# A nanobody against a bacterial DUF366 protein: strands, loops and acidic side chains

This site on a bacterial DUF366 domain-containing protein poses a mixed chemical problem. A nanobody has to satisfy the polar backbone of an exposed strand, cover the hydrophobic side chains along it, and accommodate a neighbouring loop rich in aspartate.

Target sequence: MRTLVSLEPRLDYVGIQLRPHFIRERFGLKGDAAVVFRGACRVEGTALVDLEDREAGAFIASNDMLHLMLERFEPDLPRMVMLQRLLADLVASRVRASVPEKAAVVRRDGDDVFVGDGKLTVSIATVSPVSGLIHLGVNVDDRDTPVTTAALDPLGIPVASFAQGLVDDLVHELDGIADAVSKVRPAHGGGDAG

Starting nanobody: EVQLVESGGGLVQPGGSLRLSCAASGFTIRNGIMAWFRQAPGKEREGVSGIAVKSGITYYADSVKGRFTISSDNAKNTVYLQMNSLRPEDTAVYYCARAKGNIVRLSSDSDIAYWGKGTLVTVSS

Numbering is sequential along each chain, not by an antibody scheme. All structures and outcomes are computed, with a predicted interface score standing in for an assay. Each trial is compared with the parent, the best design so far.

## CDR2 and CDR3 along the target strand

Trial 1 combines Y59L and K100S and is predicted to be neutral. The leucine still lies against target F59 and adds A58, while the serine gives up the lysine's packing on target V147. The effects may be small or may cancel. Neither mutation is kept.

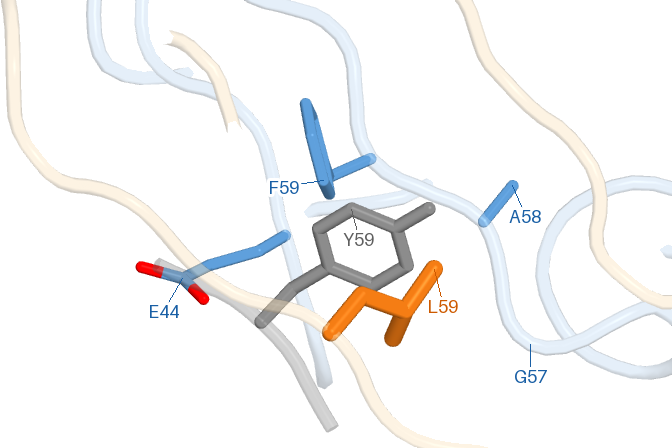
Y59L near target A58 and F59, with the old side chain gray, the new one orange and target residues blue. Here and below, any dashes link polar atoms that lie close in one sampled model; the text follows the consensus of the predictions, so the two can differ.

Trial 2, S55G with S107P, is inferior by the score. The model cannot place this variant reliably. Glycine removes a side chain that hydrogen-bonds to target N63, and proline constrains the backbone near target A56, but either could be responsible. The parent stays.

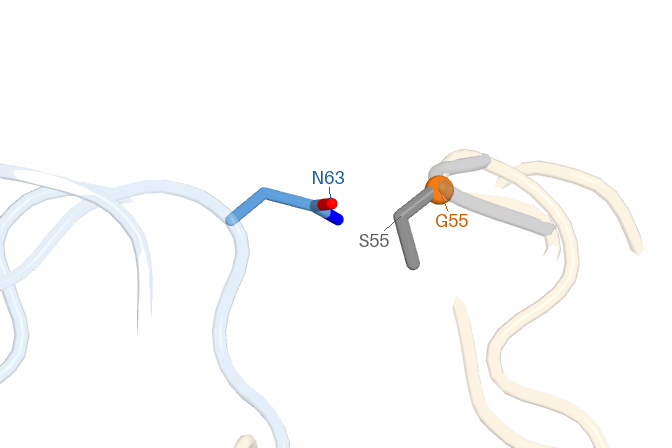
S55G near target N63, with the variant overlaid on the parent's pose.

In trial 3, I57W outperforms the parent in silico. The indole keeps the isoleucine's contacts with target R42 and F59 and reaches C41, so a broad aromatic face seems to suit these strands. The pose shifts, bringing binder I33 onto target F59 and breaking binder S55's bond to N63. W57 is carried forward.

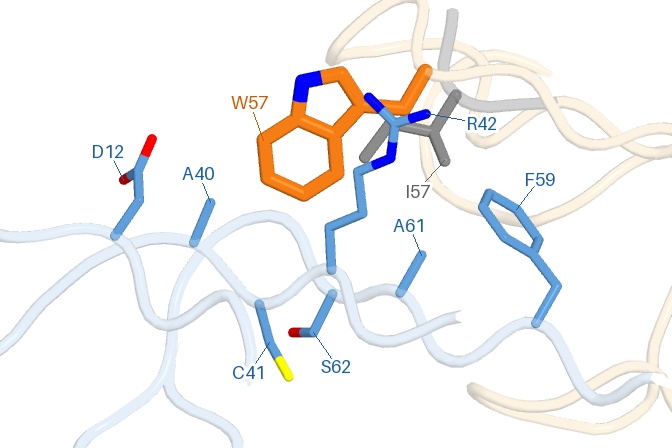
I57W beside target C41, R42 and F59.

Trial 4 pairs N102P with S107K and is superior by a wide margin. Proline loses the asparagine's side-chain hydrogen bonds, including one to target N139, but keeps the backbone pairing with A61 and packs against M65. Lysine preserves the backbone bond to target A56 and adds a bond to E55's backbone. A stiffer CDR3 and an extra anchor are both plausible, though untested separately. Both mutations join the parent.

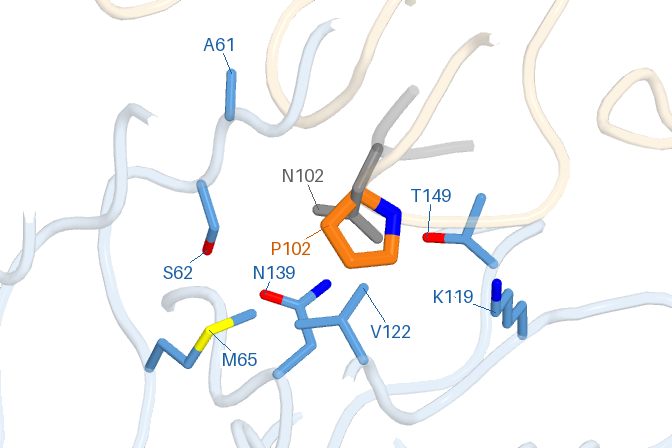
N102P among target A61, M65 and N139.

With W57Y and K107H, trial 5 underperforms badly in silico. Tyrosine retains the hydrogen bond to target E44 that W57 makes in this parent, but loses F59 and I60. Histidine drops the bond to target E55. Either loss could matter, and the parent is unchanged.

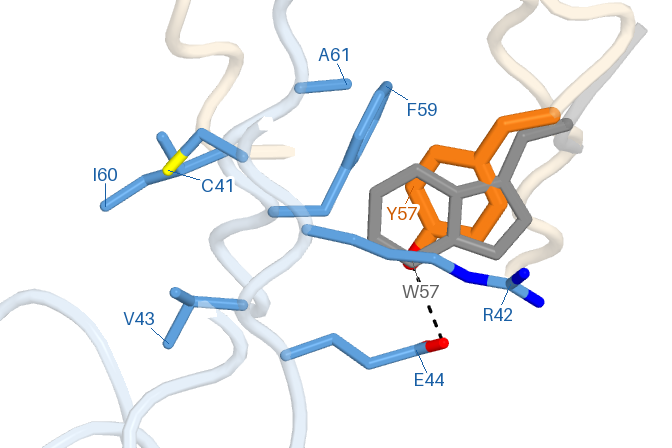
W57Y against target R42, E44, F59 and I60.

## The aspartate-rich loop and neighbouring pocket

Trial 6, N31S in CDR1, is predicted to be beneficial. The asparagine merely rests against target D141, whereas serine hydrogen-bonds to it. A short hydroxyl donor probably fits this acidic loop more easily, and S31 is kept.

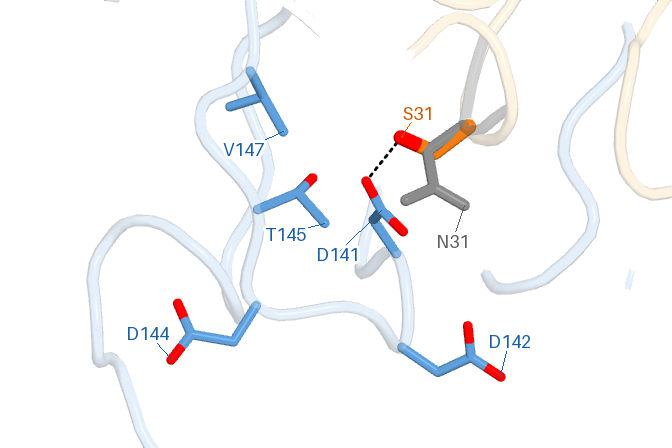
N31S beside target D141, D142 and D144.

Trial 7 introduces G101W and Y114Q and is far inferior by the score. Where glycine only grazes the target, tryptophan presses against K119 through V122, N139 and T149. The pose moves, however, and binder K100 loses its backbone pairing with target K119. Glutamine also gives up the tyrosine's contact with target T148. Added bulk may be displacing useful bonds, and both mutations are discarded.

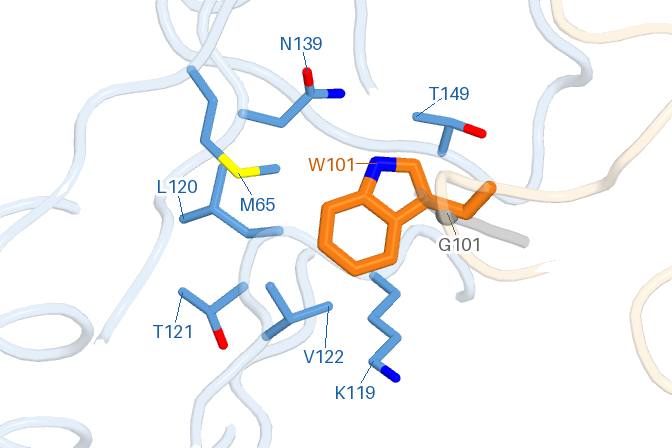
G101W among target K119, V122, N139 and T149.

A52L, trial 8, leaves the score essentially level. This CDR2 alanine scarcely reaches target A61, while leucine covers A61, S62 and N63. Binder Y59 loses its own contact with A61, so the packing may simply be redistributed. A52 stays.

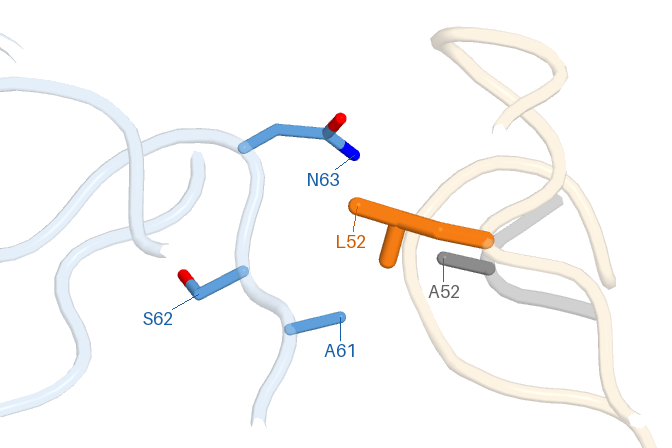
A52L next to target A61, S62 and N63.

Trial 9, F27W with I103M, outperforms in silico. In CDR1, the larger ring moves from target T148 to D144 and V147, and the backbones of binder R30 and S31 gain hydrogen bonds to D144. In CDR3, methionine keeps target I60 and adds D53, but leaves A58, K119 and V122. Binder R105 also loses its salt bridge to D53. Both mutations are carried forward.

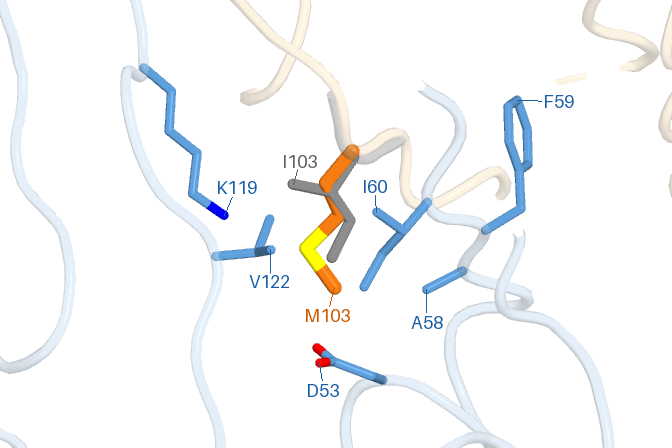
I103M near target D53, I60, K119 and V122.

Trial 10 makes the reversion M103I and is predicted to be neutral. Isoleucine recovers its former contacts, and binder R105 regains both the salt bridge to target D53 and an unfavourable proximity to K119. Since either hydrophobic residue serves, F27W probably accounts for the previous gain. The parent retains M103.

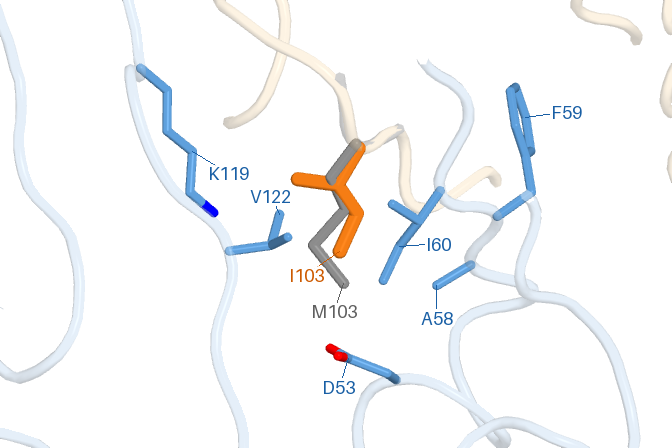
M103I near target A58, I60, K119 and V122.

In trial 11, R30V makes no clear difference to the score. Both residues bond to target D144 through their backbone, which likely explains why the positive charge is dispensable even beside an acidic loop. R30 remains.

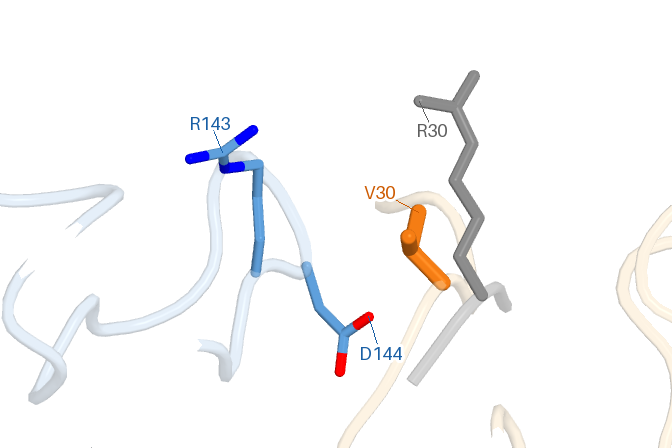
R30V beside target R143 and D144.

## CDR3 and the surfaces flanking it

Trial 12, G101K alone, is predicted to be strongly deleterious. Glycine sits at the edge of target K119, and lysine finds no stable partner. The pose shifts, binder S31 loses its backbone bond to target D144, and binder W57 and Y59 come off A61. Crowding or charge repulsion could contribute. The parent stands.

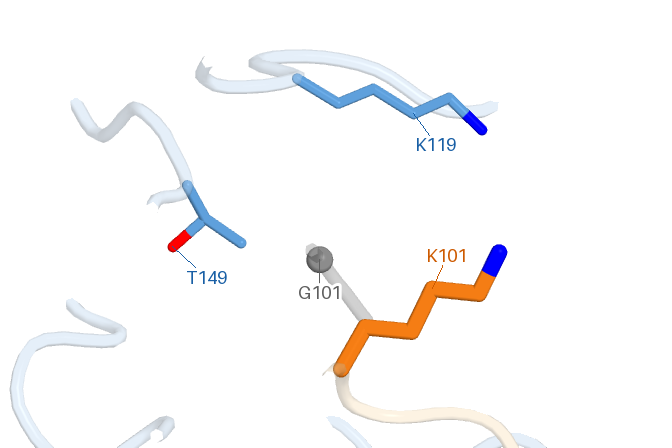
G101K near target K119 and T149.

Trial 13 couples G101I with R105K and falls far below the parent in silico. Lysine packs on target A56 and A58 just as arginine does, and isoleucine only brushes T149, yet binder R30 and S31 lose their backbone bonds to D144. Given trial 12, position 101 is the likelier cause, although it is not isolated here. Neither mutation is kept.

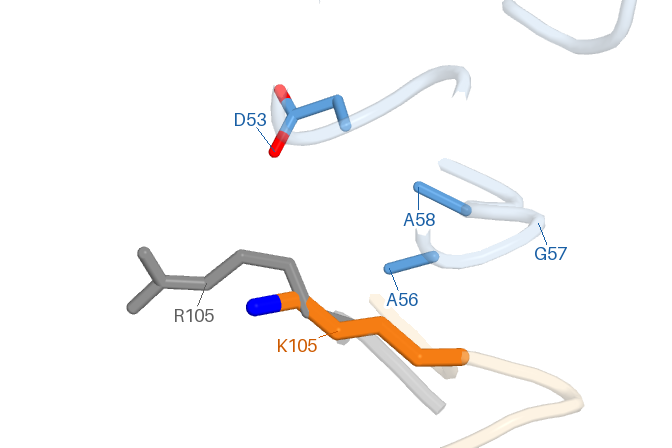
R105K near target D53, A56 and A58.

For I33F with Y59K, trial 14, the prediction is sharply deleterious. Phenylalanine touches the same target residues as isoleucine, F59 and A61. Lysine forms a salt bridge with target E44 and stays on F59, but leaves A61. The contacts do not readily explain so large a drop, and both mutations are set aside.

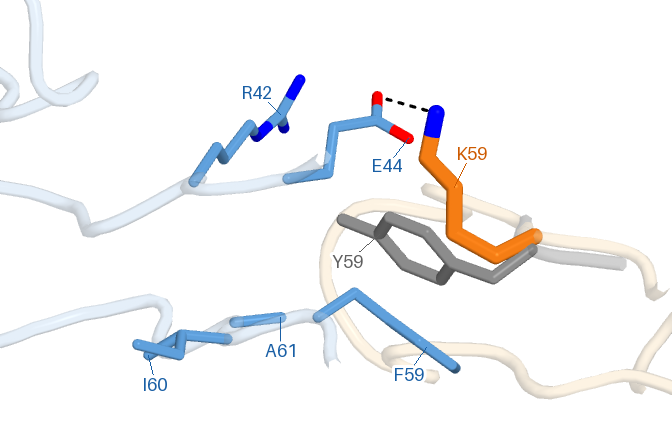
Y59K beside target E44, F59 and A61.

Trial 15, G101A, is also much inferior by the score. The added methyl packs on target K119, but binder W57 and Y59 lose A61, and binder M103 loses D53. With small, large and charged replacements all faring poorly, the loop probably needs glycine's backbone freedom or its lack of bulk. G101 stays.

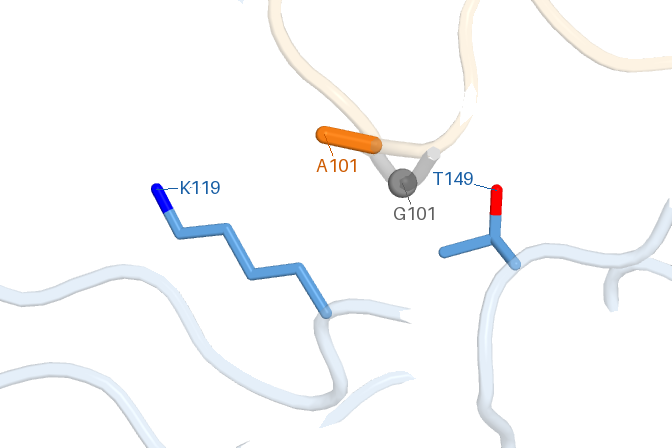
G101A near target K119 and T149.

Trial 16 combines K100P and M103E and underperforms heavily in silico. Proline keeps the backbone bond to target K119 but loses the lysine's packing on D117. Glutamate gains a salt bridge with K119, yet sits against hydrophobic I60 and close to acidic D53. Repulsion, burial of a charge or loop strain could each contribute. Neither is retained.

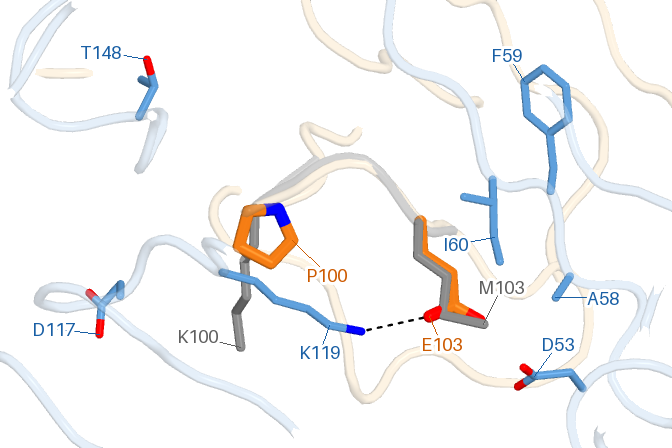
M103E and K100P near target D53, I60, D117 and K119.

## The assembled interface

The best design is the one from trial 9, carrying F27W, N31S, I57W, N102P, I103M and S107K. It is far superior to the start by the score, and its interface is confidently predicted.

Final nanobody: EVQLVESGGGLVQPGGSLRLSCAASGWTIRSGIMAWFRQAPGKEREGVSGIAVKSGWTYYADSVKGRFTISSDNAKNTVYLQMNSLRPEDTAVYYCARAKGPMVRLKSDSDIAYWGKGTLVTVSS

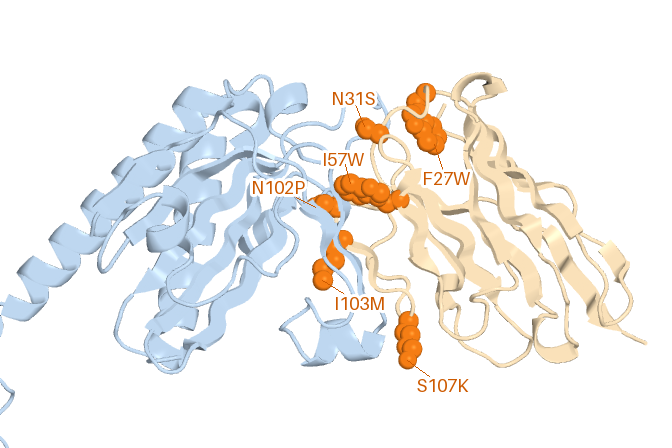
The final complex, with the target pale blue, the binder pale orange and the side chains that differ from the start as orange spheres.

The predictions favor a CDR3 whose backbone pairs with the target: binder P102 with A61, V104 with F59, L106 and K107 with the A56 region, and K100 with K119. Within this loop they favor glycine at 101, methionine or isoleucine at 103, and proline at 102 together with lysine at 107.

Beside it, the modelled interface covers target R42, F59 and A61 with binder W57, I33 and Y59, and tryptophan is the preferred residue among those tried at 57. At the acidic loop, the predictions favor a small hydrogen-bond donor at binder position 31 and tryptophan at 27, against target D144 and V147. Binder K54 and R98 supply complementary charge, though neither is varied, while positions 30 and 52 tolerate the hydrophobic replacements tried.

The clearest thing to avoid is a side chain at binder position 101. Glutamate at 103, lysine at 59 and proline at 100 or 107 also deserve caution, though each is tested only alongside another mutation. Extra contacts or a new salt bridge do not by themselves improve predicted binding at this site.